Designing an antibody Fv against ribonuclease P protein component 1

The target, ribonuclease P protein component 1 from Thermoplasmata, has this sequence: MKAGDFRRRELIGLEVEIVQATCASYLEIRGKVVDETRNTFVIEHEGAEKVVPKECCEFLFREGSHAFKVSGKDIKFRPEDRIKKVR

The starting Fv has these chains: VH: QVHLVQSGSELKKPGASVKVSCKASGYDLEYLLIKWVRQAPGQGLEWMGWIFIGNGQTAYAQGFTGRFVFSLDTSVDTAFLEISSLKTEDTGIYYCATRGYFYDPSSSLYSGALIVWGRGTLVTVSS VL: QSVLTQPPSASGTPGQSVNISCSGSSSNIGSAYVYWYQQLPGTAPKLLIYRNNQRPSGVPDRFSGSKSDTSASLAISGLRSEDEADYYCATYENSLNGWLFGGGTKLTVL

Predicted structure:
Amino acid sequence: MKAGDFRRRELIGLEVEIVQATCASYLEIRGKVVDETRNTFVIEHEGAEKVVPKECCEFLFREGSHAFKVSGKDIKFRPEDRIKKVR
Amino acid sequence: QVHLVQSGSELKKPGASVKVSCKASGYDLEYLLIKWVRQAPGQGLEWMGWIFIGNGQTAYAQGFTGRFVFSLDTSVDTAFLEISSLKTEDTGIYYCATRGYFYDPSSSLYSGALIVWGRGTLVTVSS
Amino acid sequence: QSVLTQPPSASGTPGQSVNISCSGSSSNIGSAYVYWYQQLPGTAPKLLIYRNNQRPSGVPDRFSGSKSDTSASLAISGLRSEDEADYYCATYENSLNGWLFGGGTKLTVL
């Protein structure tokens, strides 16, 4: 999936890994997206919810056998707001 | 599947250094954390920390922030554990371990499970 | 210091059941998934149970995990001599942003 395609879809429920981050502590976080805000994802990591900022991270999302990498700077805003801002 | 191949046993004297290798093979290795686990003779498992293959970032558990250094050679997908100023109490088996493939639904990718283990490297430090 | 406490030993006879406990706290077992590893003599640990009660492919269903509050348990039914091993619980410790192993339980099959 190309980077632009993720801007048009709901990411809650997808499996995610943080594959680049300015803070090393985020690199261990992996799990399922359980909520999304304008500037963050809430990721279920090891049974607990972690709030992860979008802007400083790159994410690897998976749905079934499909995977795609996204810079958090490119997915600011919730899905409904992203659709309005993507041309 | 990811595979981890560790270097052979080491016999060292106190004060020397040792460098244990853990060669990774498989798919999408740049997304893996290689975790290190120590087991002293007759003792349990002990988390040491990890190194990220993608960029060499490290994290060390408490008690392993001094003489223990993780490093990486991405040209051969090999992680290293170096222990300097060896002490007899450093004697033990050193394992590397990691998760399964991200793309395999049966591997529970959103868990911290260590699915793939190296065979371990015995380091013996004796005078 | 955060600790996962296991009995140092357990025993049973072939065909019986045994439970191995793992006691922790609200900052680890109480809020994070529990994992169990089996270590046969002279071998690397092997994942036995993940996410409290799930079995990887190839692990027999006579191994089961459970969790209640801040404690976890590994149950082994239909005990066999090949089950003689060390068993470790593990979990994430949220107060340290790091992992813990329990001290291990040596299972003897008599």

Numbering runs sequentially along each chain. Binder residues are marked VH or VL, and unmarked residues belong to the target. The site spans strands bearing Glu15, Glu17, Val19, Glu44, Leu60 and Arg62, a helical stretch with Ala24, Leu27 and Glu28, and loops containing Arg30 and Glu46. Nothing here was measured in a lab: both the structures and the verdict on each edit come from computation. Each candidate is built on the best design so far and compared with it.

The first candidate, VH Phe52→Tyr/Ser108→Tyr, is predicted to be helpful and is carried forward. The starting Fv has no reliable placement on the target, but this one does. VH Tyr52, in CDR-H2, rests on Val19 and Leu27 and hydrogen-bonds to the Val19 backbone, while VH Tyr108, in CDR-H3, only grazes Glu15. Tyrosine suits a greasy patch beside exposed backbone, though neither edit can be credited alone.

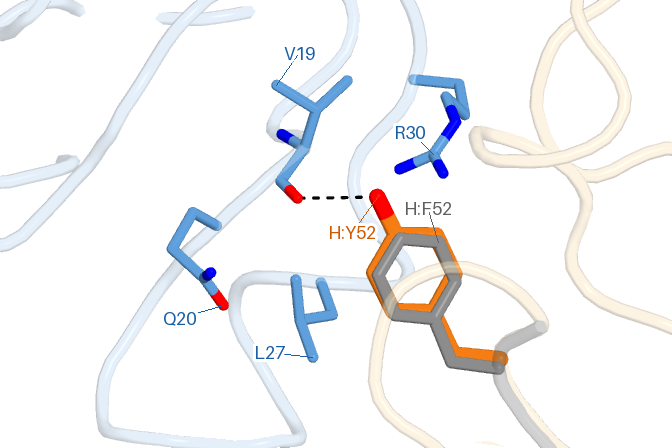
VH Phe52→Tyr is shown with the old side chain in gray, the new one in orange, and target Val19, Gln20, Leu27 and Arg30 in blue. Dashes in these pictures mark polar contacts in a single prediction; the text goes by what most predictions agree on, which may be fewer bonds.

VL Tyr92→Ser/Asn94→Asp, in CDR-L3, is predicted to be very harmful. VL Tyr92 lay against Glu28, His45 and Glu46 and hydrogen-bonded to Glu28, and VL Asn94 bonded to Lys50. The candidate has no dependable pose. Serine probably cannot fill the ring's space, and aspartate adds negative charge near an acidic surface.

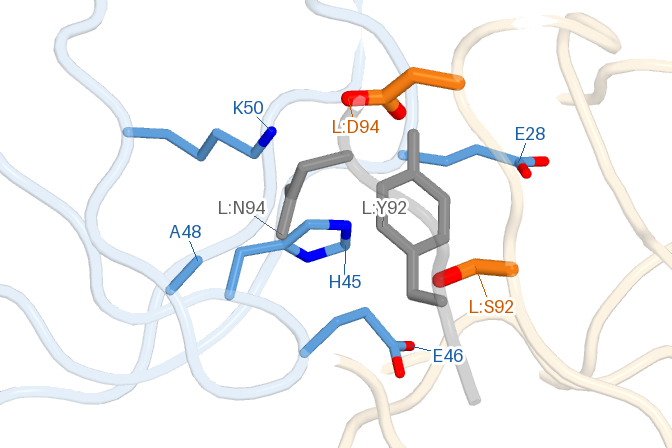
VL Tyr92→Ser/Asn94→Asp is drawn with target Glu28, His45, Glu46 and Lys50.

For VL Tyr33→Ala, the predicted effect is strongly harmful. This CDR-L1 tyrosine covered Glu44, Glu46 and Gly47, hydrogen-bonded to Glu44, and paired its backbone with that of Glu46. With alanine the complex becomes uncertain, suggesting that the side chain anchors this loop.

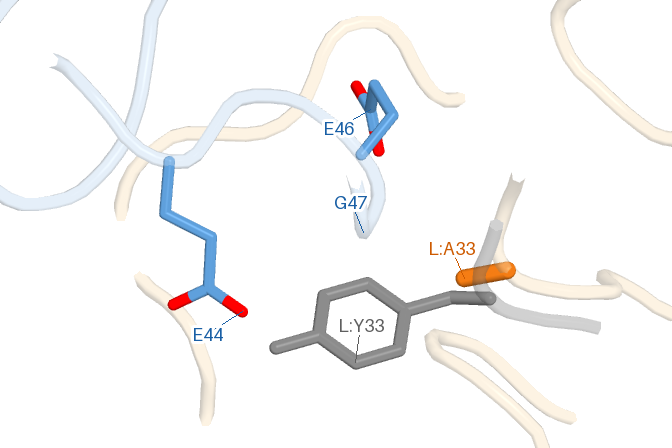
VL Tyr33→Ala appears beside target Glu44, Glu46 and Gly47.

VH Ser106→Val/Gly112→Trp, in CDR-H3, is predicted to be harmful. VH Ser106 made a backbone hydrogen bond with Gly64, and VH Gly112 brushed Arg30 and Glu46. The bulkier pair cannot be placed with confidence, perhaps because it crowds or reshapes the loop.

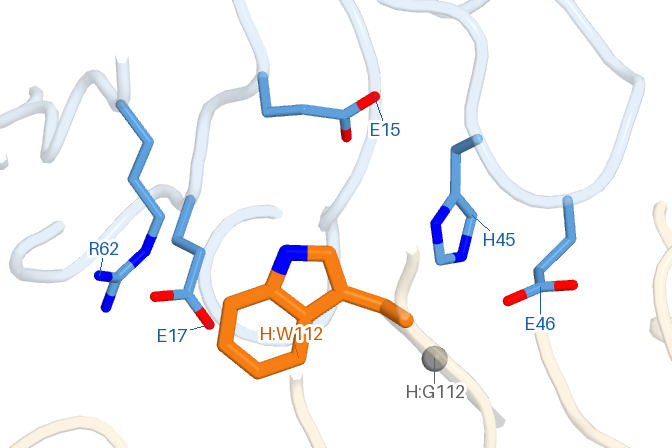
VH Gly112→Trp is laid onto the earlier pose, with target Glu15, Glu17, Glu46 and Arg62.

The candidate VL Tyr33→Ser/Asn97→Leu is predicted to be very harmful, and no clear pose remains. VL Asn97 had only skimmed Glu28, so losing the ring from the Glu44–Gly47 stretch is the likelier cause. Serine has a hydroxyl, but without tyrosine's reach or flat surface.

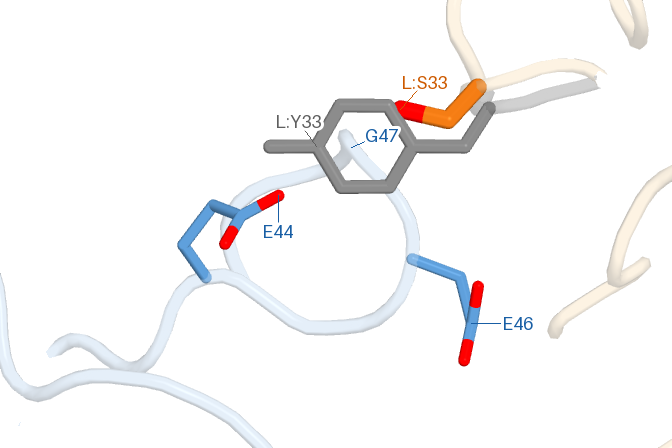
VL Tyr33→Ser is overlaid on the earlier pose near target Glu44, Glu46 and Gly47.

In CDR-H2, VH Asn55→Ile/Gln57→Leu is predicted to be strongly harmful. VH Asn55 hydrogen-bonded to Gln20 and VH Gln57 leaned on Leu27, whereas the candidate finds no settled position. Isoleucine cannot reproduce the amide's bond, a plausible cost that is not separated from the leucine's effect.

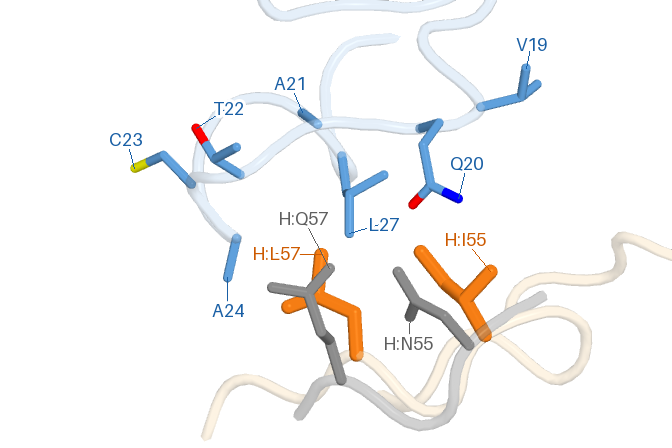
VH Asn55→Ile/Gln57→Leu is laid onto the earlier pose beside target Gln20, Ala24 and Leu27.

VH Tyr31→Phe, in CDR-H1, is predicted to be harmful. The tyrosine sat against Val19 and Leu60 and bonded to Arg30 through its backbone. Phenylalanine could in principle do both, so the contacts do not explain why the pose becomes unreliable.

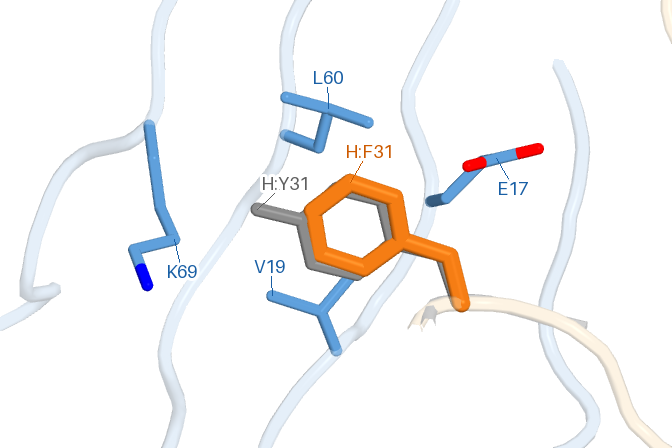
VH Tyr31→Phe is shown among target Glu17, Val19, Leu60 and Lys69.

The prediction for VH Tyr52→Asp is that it is very harmful. The ring that covered Val19 and Leu27 is gone, and so is any trustworthy pose. A short, charged side chain is probably a poor partner for these hydrophobic residues.

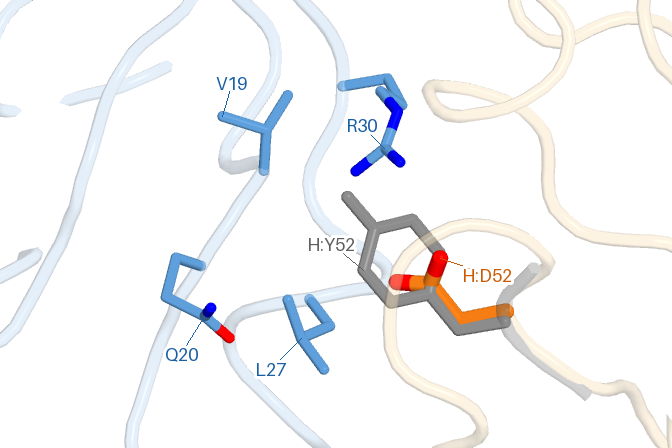
VH Tyr52→Asp is overlaid on the earlier pose with target Val19, Gln20, Leu27 and Arg30.

VH Tyr101→Ser is predicted to be helpful and becomes the best design so far. Neither side chain keeps a steady contact with the target, but neighboring VH Phe102 gains packing against Glu15, Glu17 and Leu60. VH Arg99 no longer lies near the like charge of Arg62, although VH Asp28 loses its salt bridge to that residue. The smaller side chain may let CDR-H3 settle differently.

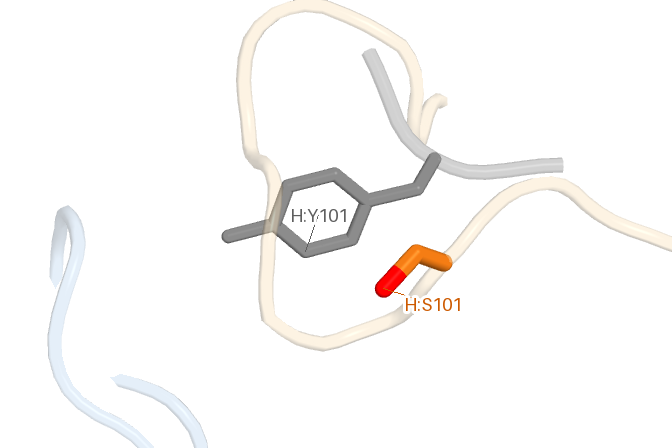
VH Tyr101→Ser is shown with the old binder laid onto the new pose and no target residue close enough to draw.

VH Arg99→Tyr together with VL Ala32→Leu/Arg51→Tyr/Tyr92→Leu is predicted to be very harmful. VH Arg99 formed a salt bridge with Glu17, VL Tyr92 lay on Glu46, and the other two touched only lightly. No convincing pose survives. Removing two positive charges facing glutamates is a reasonable suspect, but the four edits cannot be disentangled.

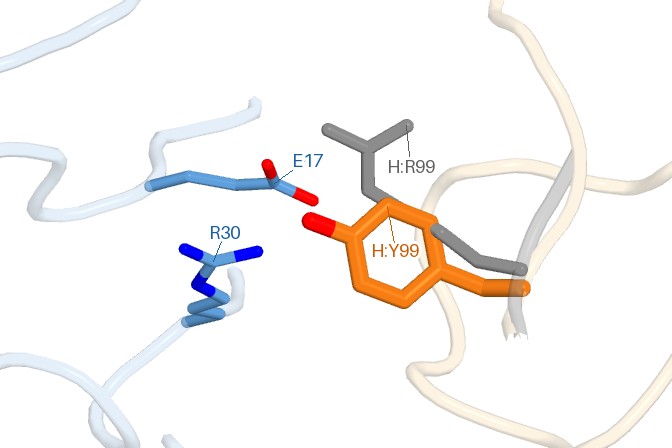
VH Arg99→Tyr is laid onto the earlier pose near target Glu17 and Arg30.

VH Phe102→Tyr/Tyr110→Ile is predicted to be harmful. VH Phe102 contacted Glu15, Glu17, Leu60, Phe61, Arg62 and Ala67. Tyrosine adds a hydrogen bond to Glu17 but keeps only Glu17, Leu60 and Arg62 as packing partners, and drops the backbone bond to Arg62. VH Ile110 loses the tyrosine's hold on Gly31 and Glu46, and VH Tyr108 loses its bond to Glu17. The new bond apparently cannot repay these losses.

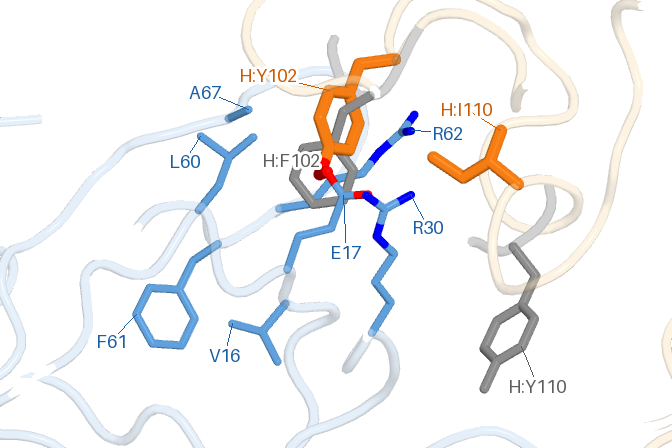
VH Phe102→Tyr/Tyr110→Ile is drawn with target Glu17, Arg30, Leu60 and Arg62.

With VH Tyr31→Val, the predicted effect is harmful. Valine keeps Val19 and the backbone bond to Arg30 but no longer reaches Leu60 or Lys69, and VL Tyr33 loses its backbone pairing with Glu46. Given the phenylalanine result, hydrophobicity alone seems insufficient here.

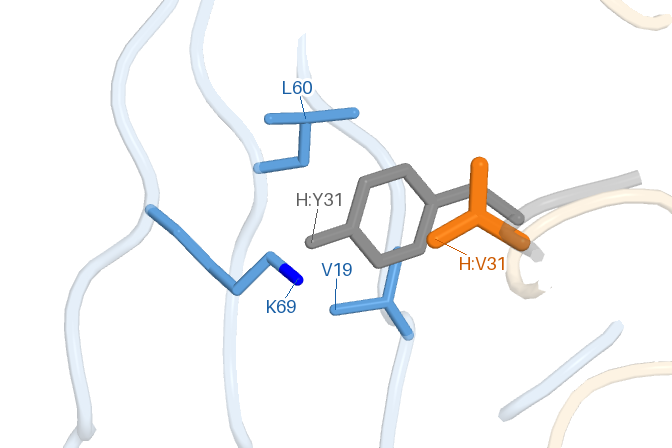
VH Tyr31→Val appears with target Val19, Leu60 and Lys69.

VL Ala32→Glu/Tyr33→Phe is predicted to be strongly harmful. VL Phe33 stays on Glu46 and Gly47 but lets go of Glu44, while VL Glu32 makes only glancing contacts and brings negative charge near Glu46. VL Trp99 gains a bond to Glu28, but VH Tyr31 and VH Leu33 lose contacts with Arg30. Charge repulsion may compound the missing hydroxyl.

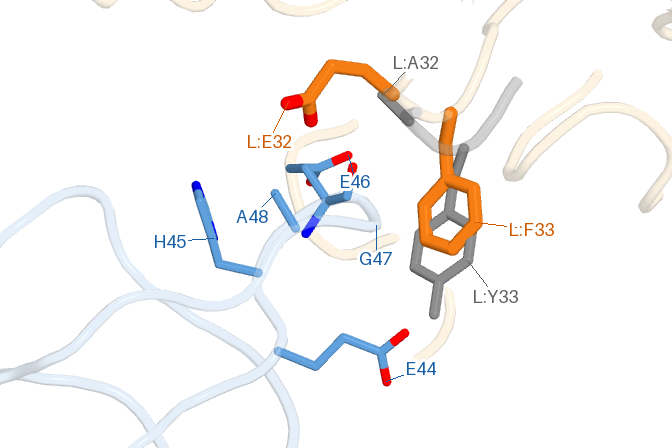
VL Ala32→Glu/Tyr33→Phe is shown against target Glu44 through Ala48.

VH Tyr52→Phe with VL Ser31→Asp/Tyr35→Gly/Tyr92→Phe is predicted to be harmless, with no clear gain, and is not kept. VH Phe52 still covers Val19 and Leu27 without the hydrogen bond. VL Gly35 gives up a bond to Glu46, and VL Asp31 and VL Phe92 touch only lightly. A new salt bridge from VH Lys35 and a hydrogen bond from VH Trp50, both to Glu28, may compensate. In this setting the hydroxyl at VH 52 appears dispensable.

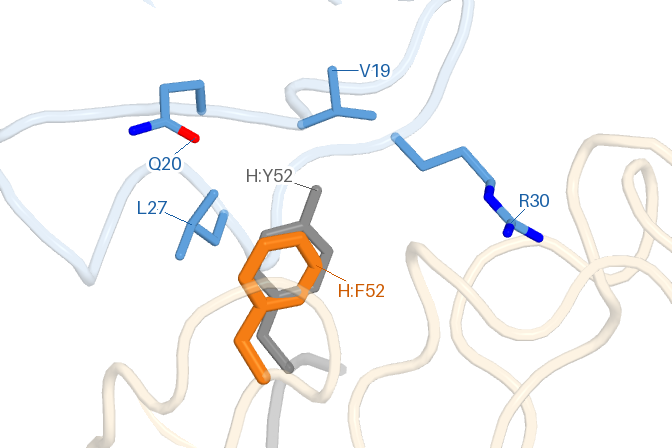
VH Tyr52→Phe is drawn beside target Val19, Gln20, Leu27 and Arg30.

VH Gln57→Ile with VL Ala32→Phe/Asn97→Arg/Trp99→Arg is predicted to be helpful, and all four edits are carried forward. VH Ile57 adds Thr22 to the existing contacts with Ala24 and Leu27. VL Phe32 lies against Glu46 and Ala48, where alanine hardly reached the target. VL Arg99 replaces tryptophan's packing on Glu46 with a salt bridge, and VL Arg97 meets Ser25, though near the like charge of Lys50. VH Tyr110 loses Glu46. Fuller packing and complementary charge plausibly help, but no edit is isolated.

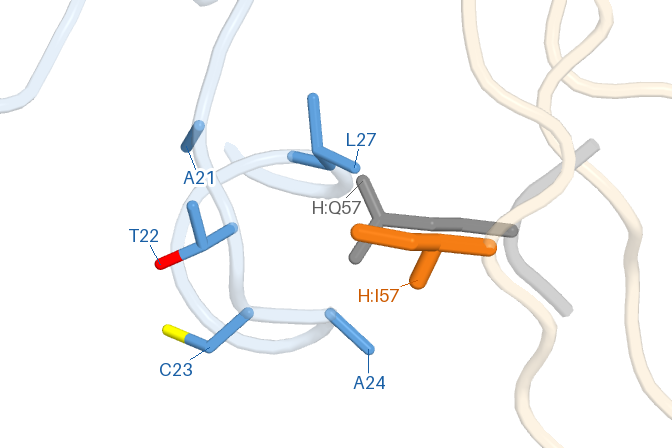
VH Gln57→Ile is shown with target Thr22, Ala24 and Leu27.

VL Tyr33→Phe alone is predicted to be harmful. The ring keeps its packing and backbone pairing but loses the hydrogen bond to Glu44, and a new salt bridge from VL Arg51 to Glu44 does not make up for it. This points to the hydroxyl itself mattering.

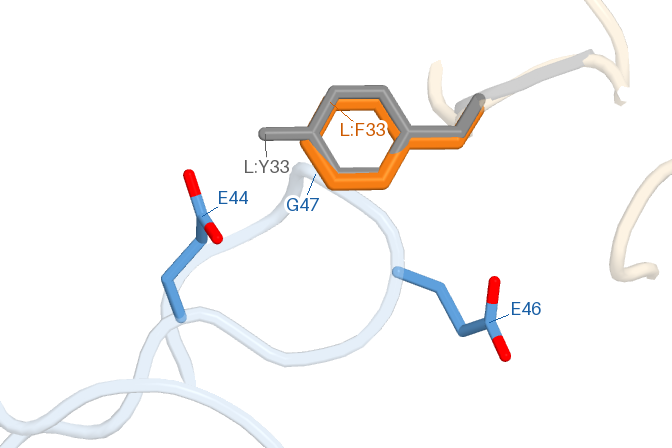
VL Tyr33→Phe appears with target Glu44, Glu46 and Gly47.

VH Asp28→Gly/Ile57→Gln is predicted to be harmless, changing little, and is not adopted. VH 28 has no steady contact in either form. VH Gln57 trades packing on Thr22 and Ala24 for a bond to the Ala21 backbone, which VH Asn55 loses, while VH Leu33 and VH Trp50 move onto Leu27. Isoleucine therefore seems optional.

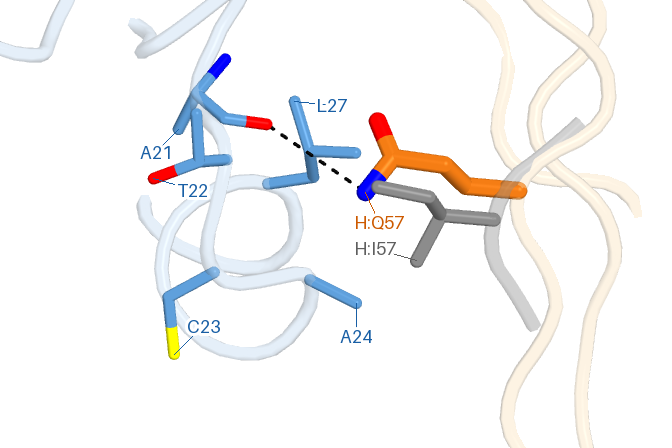
VH Ile57→Gln is drawn near target Ala21, Thr22, Ala24 and Leu27.

The best design overall carries VH Phe52→Tyr/Gln57→Ile/Tyr101→Ser/Ser108→Tyr and VL Ala32→Phe/Asn97→Arg/Trp99→Arg. It is predicted to be far better than the start, though its modelled interface is only moderately confident.

Its sequences are: VH: QVHLVQSGSELKKPGASVKVSCKASGYDLEYLLIKWVRQAPGQGLEWMGWIYIGNGITAYAQGFTGRFVFSLDTSVDTAFLEISSLKTEDTGIYYCATRGSFYDPSSYLYSGALIVWGRGTLVTVSS VL: QSVLTQPPSASGTPGQSVNISCSGSSSNIGSFYVYWYQQLPGTAPKLLIYRNNQRPSGVPDRFSGSKSDTSASLAISGLRSEDEADYYCATYENSLRGRLFGGGTKLTVL

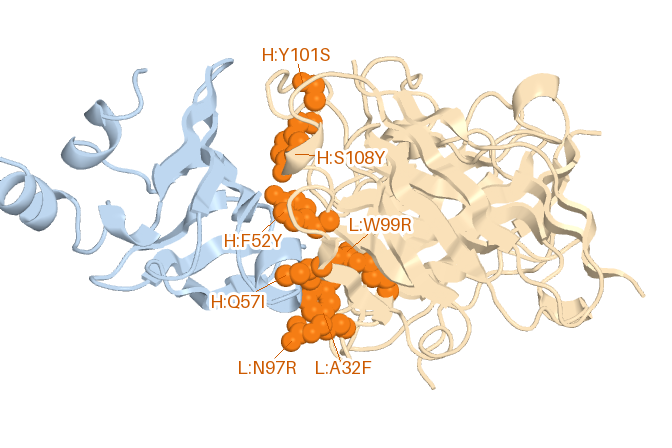
The whole final complex is shown with the target in pale blue, the binder in pale orange, and side chains that differ from the start as orange spheres.

The predictions favor aromatic rings over this target's hydrophobic patches, with hydrogen-bond donors and positive charge facing its glutamates. The clearest preferences are tyrosine at VL 33 for Glu44 through Gly47, tyrosine at VH 31 for Val19 and Leu60, a ring at VH 52 for Val19 and Leu27, and serine over tyrosine at VH 101. Combined edits lend weaker support to VH Phe102 across Leu60 and Arg62, VH Asn55 at Gln20, a ring at VL 92, and arginines at VH 99 and VL 99 for Glu17 and Glu46. VH 57 accepts glutamine or isoleucine. The predictions argue against shrinking the anchoring rings, removing the hydroxyl at VL 33 or VH 31, and putting a carboxylate at VH 52, and more tentatively against an acid at VL 32 or added bulk at VH 106 and VH 112.